Learning from Mutations in a Minibinder Against an Acetyltransferase

The target is an acetyltransferase, and the sequence used here may be only one domain of it: MAYHTYKSPPMFLASIVKDSRVSVGEYTAFDDSITFALWFPDERIEIGKFCSLAKNITIFGGGEHHITRATTYPFRLFFPHSQTQFAERRGEVRYKGNTSIGNDVWIGYNATILSGVRIGNGAVIGSQAVVASDIPDYAVAVGNPARVIRSRFRPKTIEYLLKLRWWDWDTKKVVANLEWLYQNPDAWPEDIQFNESTEGLPDFPAPELLQKDVKNS
The binder is a 65-residue minibinder, and its starting sequence is: METLEEIYRRLFSPTRIKYYKRYVVDEDGNEYIIVIVIVDTYDGVKVKVYLFDVATRTLTLIYEN

A model of the two together, with the target as the first chain:
Amino acid sequence: MAYHTYKSPPMFLASIVKDSRVSVGEYTAFDDSITFALWFPDERIEIGKFCSLAKNITIFGGGEHHITRATTYPFRLFFPHSQTQFAERRGEVRYKGNTSIGNDVWIGYNATILSGVRIGNGAVIGSQAVVASDIPDYAVAVGNPARVIRSRFRPKTIEYLLKLRWWDWDTKKVVANLEWLYQNPDAWPEDIQFNESTEGLPDFPAPELLQKDVKNS
Amino acid sequence: METLEEIYRRLFSPTRIKYYKRYVVDEDGNEYIIVIVIVDTYDGVKVKVYLFDVATRTLTLIYEN
């Protein structure tokens, strides 16, 4: 298992994200392309650690219109009076809060994540899914709009994983316990003990660091 | 300070931040990833290109407009 390789090495998204409205946890990787769409400086897109993001993922941080008024058209935004306060124009669009994706999430090809949703830790989002509402921890969701089709594990196992938070371990501890992490946790023994000894173990490659050319800096 | 017109233009042309990567191998077998970052704003398009050297795991900015 550890010797299976993919065609290209991973590159971690956190090393290249510079917009202060977007945060990405360590070791989250993407394939080919990802797009963040943001409108206002108070919008936030947050992505946790160890996510596997496939190709052509789009994540919205905003852009919602109000749908419970007689009109969806943002008149004050498009046709501002010269003395109209910015706060009133900000209210012309609906803000649903931060868009957040937890840790250890797998998002399939061409998926779209709408603004303000929370995708829980360990969730799986199917290819071409449109996530318009929150997805629970360790849920599998597919379709447009995305619907949860199953949970990955039993509720007590999910509760245990959420307390364990293995994605926050030192990377050498993760390496020391890959044999456990590669198993179905519904089958873990009740008295499981994770390896704490990391002496002599290889580690993950360090996250990429942006280094400017010395001649250019 | 941003003027009302500058704020208005920003709100009509949302920022889209696009990250592209492409794995390449040169004739000597050296492995790289080319990263293109495109920021599409109401004021135009900002582009940065990075070269990631797989062997050294270094990311170098090689172009920006």
């Amino acid at each position: 298992m550890a010797y299976h390789t993919y065609k290209s090495p991973p590159m971690f998204l956190a090393s290249i994200v510079k917009d202060s409205r977007v945060s990405v946890g360590e070791y989250t990787a993407f394939d080919d392309s990802i797009t963040f769409a943001l409108w206002f400086p108070d919008e936030r897109i947050e992505i946790g650690k160890f996510c596997s993001l496939a190709k052509n993922i789009t994540i919205f941080g905003g852009g919602e219109h109000h749908i419970t008024r007689a009109t969806t058209y943002p008149f004050r935004l498009f046709f501002p009076h010269s003395q109209t306060q910015f706060a009133e124009r900000r209210g012309e669009v609906r803000y649903k809060g931060n868009t957040s994706i937890g840790n250890d999430v797998w998002i399939g090809y061409n998926a779209t994540i709408l603004s303000g949703v929370r995708i829980g830790n360990g969730a799986v989002i199917g290819s071409q899914a449109v996530v318009a509402s929150d997805i629970p921890d360790y849920a599998v969701a597919v379709g447009n709009p995305a619907r949860v089709i199953r949970s990955r594990f039993r509720p007590k196992t999910i509760e245990y994983l959420l307390k364990l938070r293995w994605w926050d371990w030192d990377t050498k501890k993760v390496v020391a316990n890959l044999e456990w992490l590669y198993q179905n946790p519904d089958a873990w023994p009740e008295d499981i003990q994770f390896n704490e000894s990391t002496e002599g173990l290889p580690d993950f490659p360090a996250p990429e660091l942006l280094q400017k050319d010395v001649k250019n800096s | 300070m941003e003027t009302l017109e500058e704020i208005y233009r920003r709100l009509f042309s949302p920022t889209r931040i696009k990250y592209y990567k492409r794995y390449v191998v040169d004739e000597d077998g050296n492995e790289y990833i080319i990263v293109i970052v495109i920021v599409d704003t109401y004021d135009g398009v900002k582009v940065k290109v990075y070269l990631f050297d797989v062997a050294t795991r270094t990311l170098t900015l090689i172009y920006e407009n």
Both the structures and the binding effects described here come from computation, not from experiment.

The first round combines two mutations, Y50H and R57E. In the starting design, the binder's Y50 makes only slight contact with the target's L210. The binder's R57 does more: it lies against P205, its side chain hydrogen-bonds to the backbone of A206, and it forms a salt bridge with E208. The predicted effect of the pair is close to neutral, so neither mutation is kept. H50 has no lasting contact, and E57 only grazes L210. Losing the salt bridge should cost something, since glutamate and E208 are both negative, but new backbone hydrogen bonds from the binder's S13 to R21 and W39 may compensate.

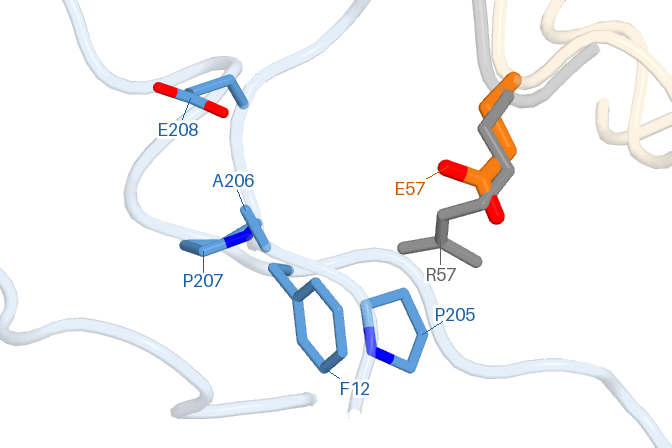
R57E in close-up, with the old side chain in gray, the new one in orange and the target's F12, P205, A206, P207 and E208 in blue. Only one of the repeated predictions is pictured each time, with dashes for its possible hydrogen bonds; some don't hold up in repeat predictions, and the text doesn't count them.

Round two pairs Y19F with Y23L. Y19 sits on the binder's first strand, against the target's I16, V17, F30, I34 and F36, and its backbone pairs with that of I34. Y23, farther along the strand, rests on S8 and P9. Predicted affinity hardly moves, and the running best remains the starting design. F19 keeps all of its predecessor's contacts and adds L13, while L23 trades P9 for Y6. The two effects cannot be separated from this round alone.

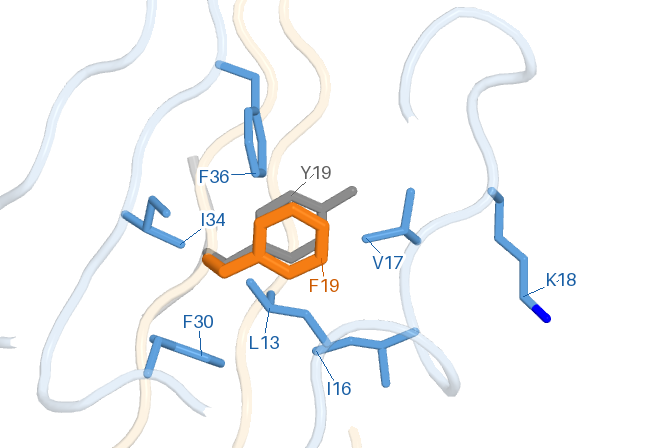
Y19F in close-up, with the target's L13, I16, V17, K18, F30, I34 and F36.

The next mutation is F12L, in the loop after the binder's first helix, where F12 touches the target's L77 and F78. The variant is expected to bind about as well as the running best, which is left unchanged. L12 still meets F78 but loses L77. Leucine is smaller than phenylalanine yet still nonpolar, which probably explains why so little changes.

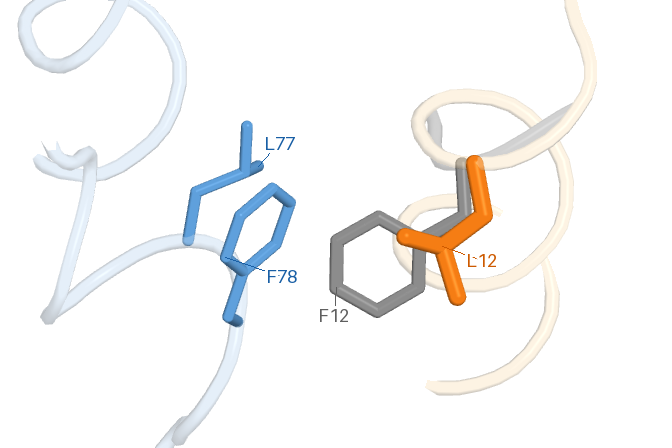
F12L in close-up, with the target's L77 and F78.

Round four makes Y19F by itself, in the same starting design and against the same target residues as before. This variant is a better predicted binder and becomes the running best. F19 again keeps every contact of the tyrosine, including the backbone pairing with I34, and gains L13. The likely reason is polarity: the side chains around it are nonpolar, and phenylalanine brings no hydroxyl group among them. Since Y19F with Y23L gave no such gain, Y23L probably offsets the benefit.

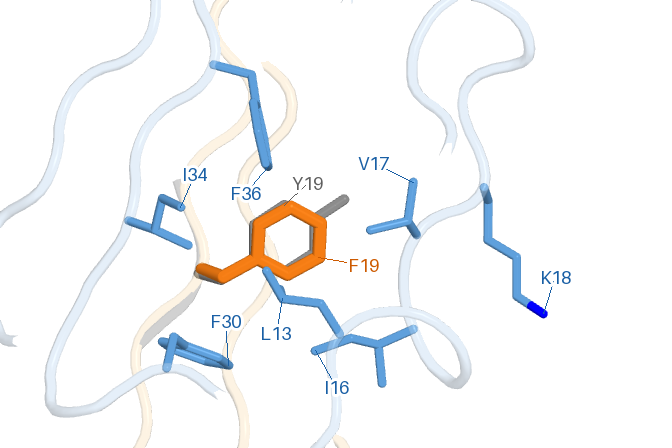
Y19F in close-up, made alone, with the target's L13, I16, V17, K18, F30, I34 and F36.

I7R and F19V come together in round five. I7, on the binder's first helix, has only a light contact with the target's R89, whereas F19 fills the nonpolar patch just described. The prediction shows no real change, and both mutations are dropped. V19 keeps I16, F30 and I34 but no longer reaches L13, V17 or F36, as its smaller size would suggest. R7 makes only a passing contact with F86. Any cost at position 19 may be masked by the other mutation or by new contacts elsewhere.

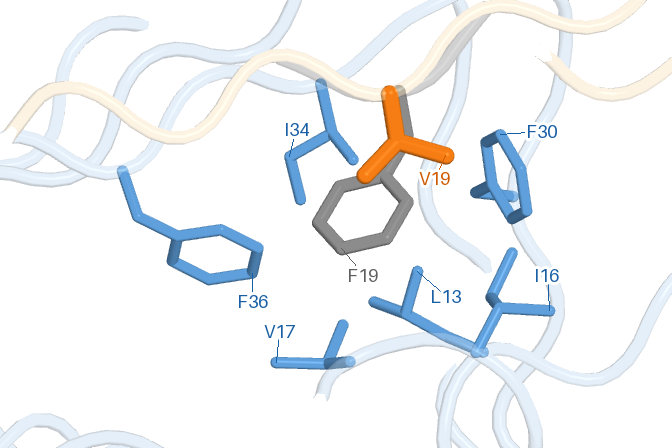
F19V in close-up, with the target's L13, I16, V17, F30, I34 and F36.

Round six tests S13T. S13 lies in the loop leading into the first strand and, in the running best, has no lasting contact with the target. The variant is a poorer predicted binder, so serine stays. T13 has no lasting contact either. The neighboring T15 loses its contact with the target's L38, but the contacts do not really explain the result.

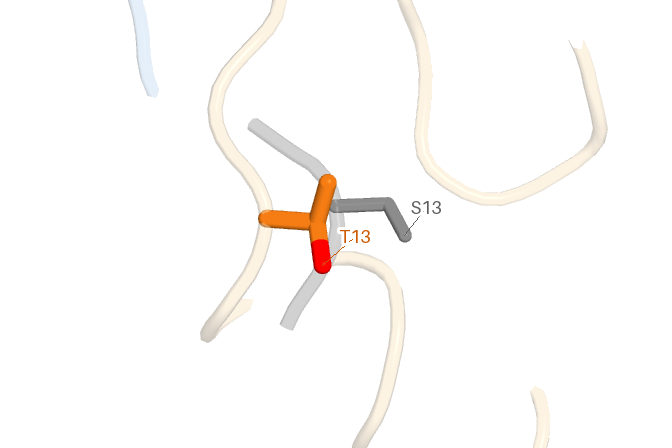
S13T in close-up, where no target residue is near enough to be drawn.

V35S changes the binder's second strand, where V35 rests on the target's M11. Predicted affinity is essentially level with the running best, and the mutation is not carried forward. S35 has only faint contact with M11 and I16, as expected of a small polar side chain beside nonpolar ones. Gains elsewhere, among them a salt bridge between the binder's R22 and the target's D32, may make up for this.

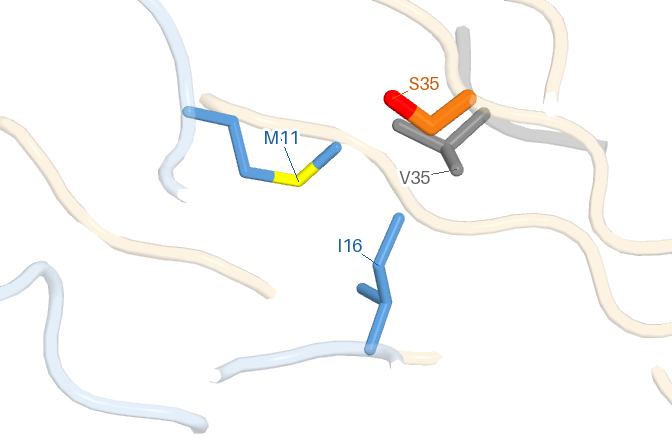
V35S in close-up, with the target's M11 and I16.

Round eight joins I7R to T58I. I7 still touches R89 only lightly, and T58, on the binder's fourth strand, lies against the target's L210. The predicted effect is positive, and both mutations enter the running best. R7 has no lasting contact, while I58 rests on Q211 instead of L210. Elsewhere, F12 now meets W39, and the backbone of S13 hydrogen-bonds to R21 and W39. These new contacts may account for the gain, but the credit cannot be divided between the two mutations.

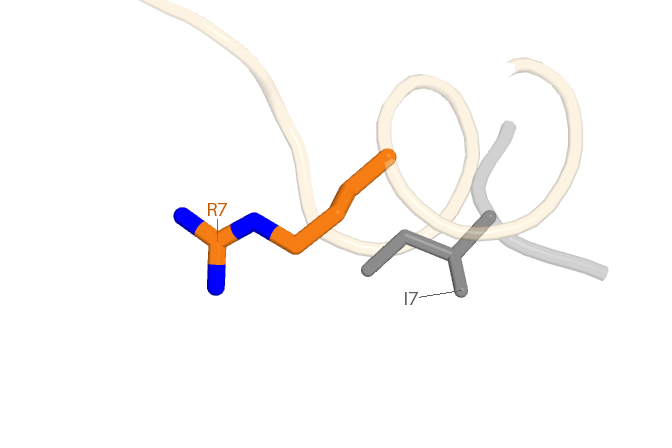
I7R in close-up, with the old binder laid onto the new pose and no target residue near enough to be drawn.

R16K follows, on the first strand, where R16 lies against the target's A37. The variant is expected to be a weaker binder, and arginine is retained. K16 makes only loose contact with F36 and A37, and the S13 backbone hydrogen bonds to R21 and W39 disappear. Lysine has the same charge, so the charge alone does not seem to be what matters here.

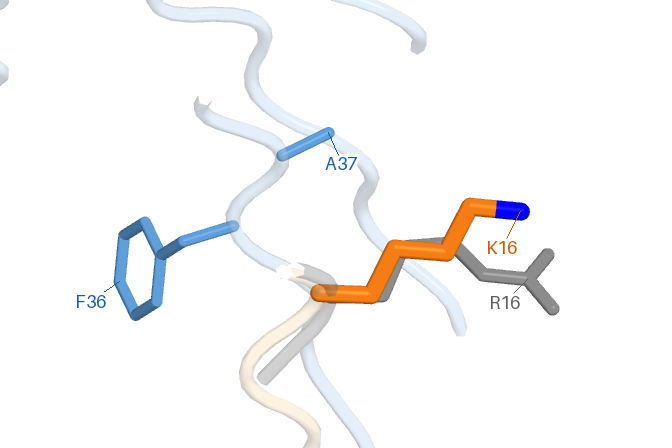
R16K in close-up, with the target's F36 and A37.

Round ten returns to position 57 with R57K. In the running best, R57 touches P205, hydrogen-bonds through its side chain to the backbone of A206, forms a salt bridge with E208 and pairs backbone to backbone with L209. Despite all this, the predicted change is negligible, and the running best keeps its arginine. K57 retains just a weak contact with E208. A new salt bridge between the binder's K21 and the target's D31 may balance the loss.

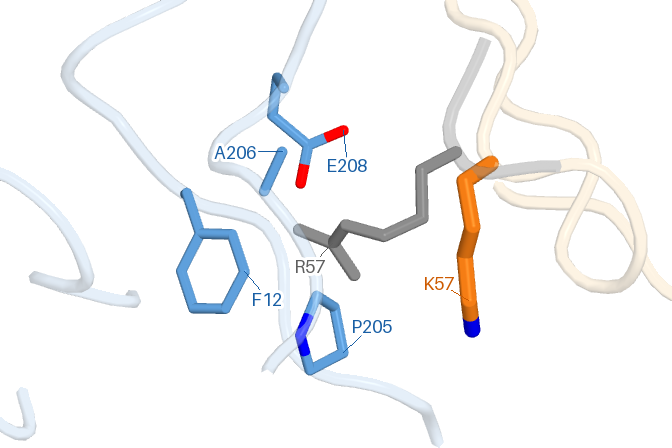
R57K in close-up, with the target's F12, P205, A206 and E208.

In F52L, the mutated residue is on the binder's third strand, where F52 touches the target's M11 and E208. The variant is a better predicted binder, and L52 joins the running best. Leucine, smaller but still nonpolar, keeps both contacts. Nearby, K21 gains a salt bridge with D31, and the side chain of R57 now hydrogen-bonds to the backbone of P10 rather than A206. The added salt bridge may contribute to the gain.

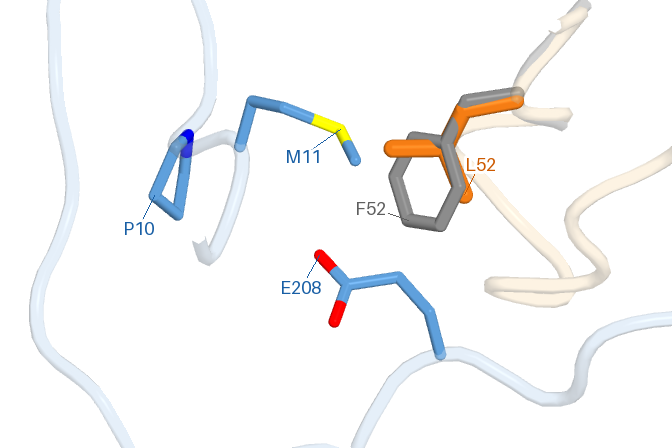
F52L in close-up, with the target's P10, M11 and E208.

T15E places an acid on the first strand. T15 hydrogen-bonds to the target's R21, and its backbone pairs with that of L38. Predicted affinity is far lower, and threonine stays. The model no longer settles on a reliable placement for the binder, so there are no new contacts to interpret. A negative charge might have been expected to suit R21; perhaps glutamate is simply too large for a spot that holds threonine.

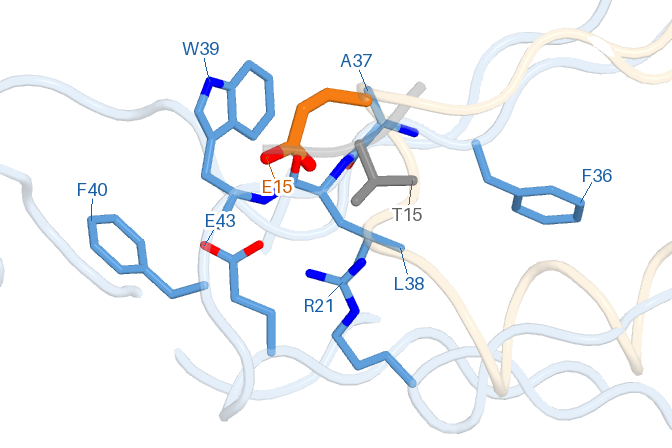
T15E in close-up, with the variant laid onto the earlier design's pose and the target's R21, F36, A37, L38, W39, F40 and E43.

F19Y restores the starting design's tyrosine within the running best, where F19 touches L13, I16, V17, F30, I34 and F36. The predicted effect is negative, so phenylalanine remains. Y19 keeps every one of those contacts and the backbone pairing with I34, although K21 loses its salt bridge with D31. As in round four, the hydroxyl group seems to be a poor match for nonpolar surroundings.

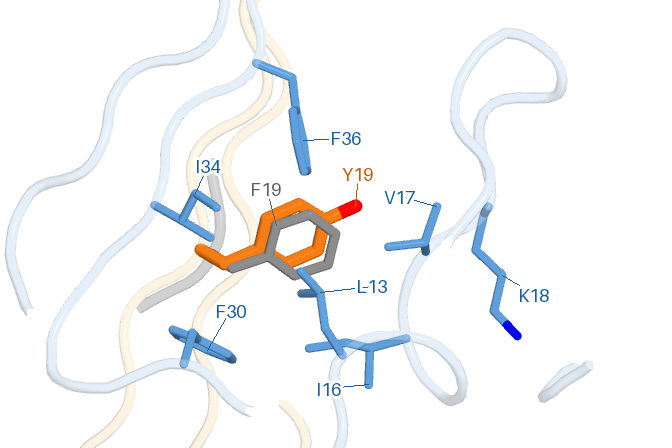
F19Y in close-up, with the target's L13, I16, V17, K18, F30, I34 and F36.

Round fourteen combines S13Q and K21Q. S13 now makes backbone hydrogen bonds to R21 and W39. K21 has a salt bridge with D31, side-chain hydrogen bonds to S8 and to the backbone of P9, contacts with M11, F30 and D32, and backbone pairing with D32. Together the mutations give a poorer predicted binder, and neither is kept. Q13 preserves both backbone bonds, but Q21 loses the salt bridge and its bonds to S8 and P9. Glutamine has no charge to offer D31, a likely reason, though the pair was not tested separately.

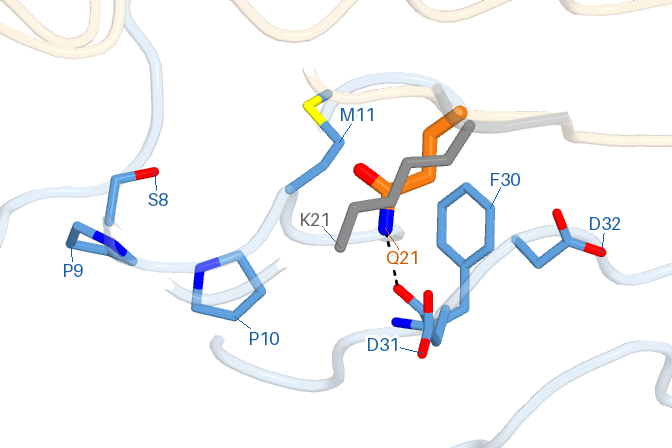
K21Q in close-up, with the target's S8, P9, P10, M11, F30, D31 and D32.

F19W puts the largest aromatic side chain at position 19, in place of the phenylalanine in the nonpolar patch. The variant is expected to be a much weaker binder, and F19 stays. W19 holds on to most of the patch but loses L13, while K21, V35 and Y50 each lose a contact. Tryptophan is probably too bulky here.

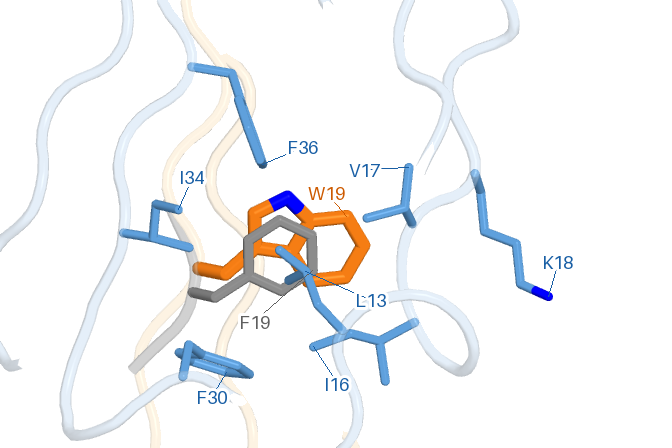
F19W in close-up, with the target's L13, I16, V17, K18, F30, I34 and F36.

Round sixteen pairs F19L with Y23M. F19 occupies the same patch, and Y23 touches S8 and P9. The prediction falls sharply, and both mutations are rejected. The binder shifts on the target: L19 now lies against M11, F30, D31 and D32 and pairs with D32 instead of I34, M23 has no lasting contact, and T15 loses its bonds to R21 and L38. Losing two aromatic side chains may loosen the strand's placement, but the round cannot say which loss matters more.

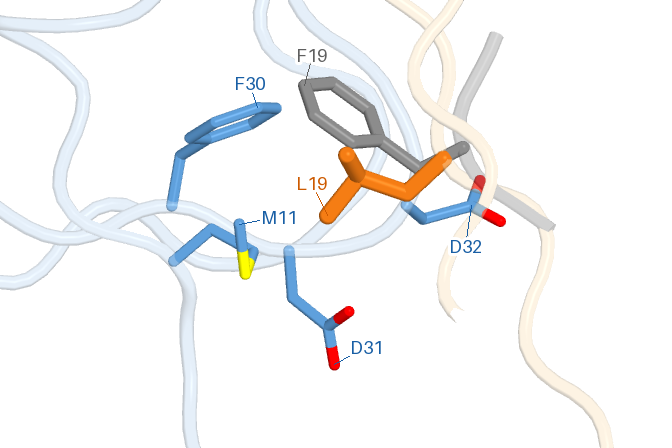
F19L in close-up, with the old binder laid onto the new pose and the target's M11, F30, D31 and D32.

The overall best is therefore the running best from the F52L round. It carries Y19F, I7R, T58I and F52L, and its predicted affinity is far higher than that of the starting design: METLEERYRRLFSPTRIKFYKRYVVDEDGNEYIIVIVIVDTYDGVKVKVYLLDVATRILTLIYEN

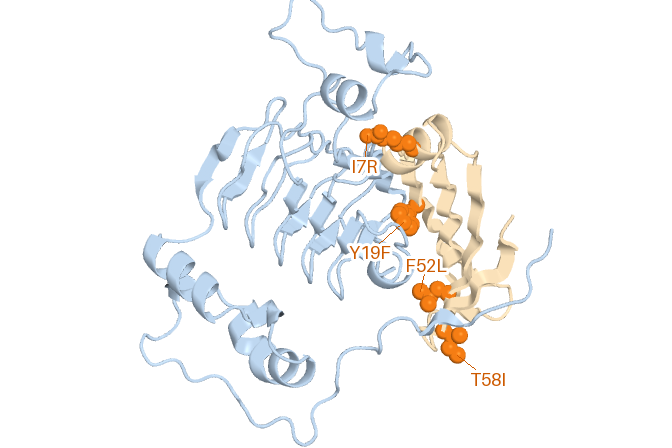
The whole final complex, with the target in pale blue, the binder in pale orange and the side chains that differ from the start as orange spheres.

The predictions favor a binder whose first strand pairs closely with the target's stretch from D32 to L38. Position 19 is the clearest lesson. It calls for phenylalanine: tyrosine is predicted to be poorer, tryptophan much poorer, and valine, tested only alongside I7R, brings no gain. Leucine fares badly too, but only in company with Y23M. At position 15, threonine is favored and glutamate should be avoided. Position 16 favors arginine over lysine. Position 21 appears to want a positive charge near D31, though K21Q was tested only with S13Q. Serine is the safer choice at position 13, for reasons the contacts leave open, and tyrosine looks preferable at position 23, on indirect evidence.

Away from that strand, leucine is favored over phenylalanine at position 52, beside M11. Isoleucine at position 58 and arginine at position 7 are favored only as a pair. Positions 12, 35 and 57 seem more forgiving: F12L, V35S and R57K leave the prediction almost unchanged, as does R57E alongside Y50H. A long list of contacts, as at R57, is thus no guarantee that a residue is critical. The broad advice is to fill the nonpolar patch with an aromatic side chain of the right size, keep positive charge near D31, and avoid bulk or polar groups that the patch cannot accommodate.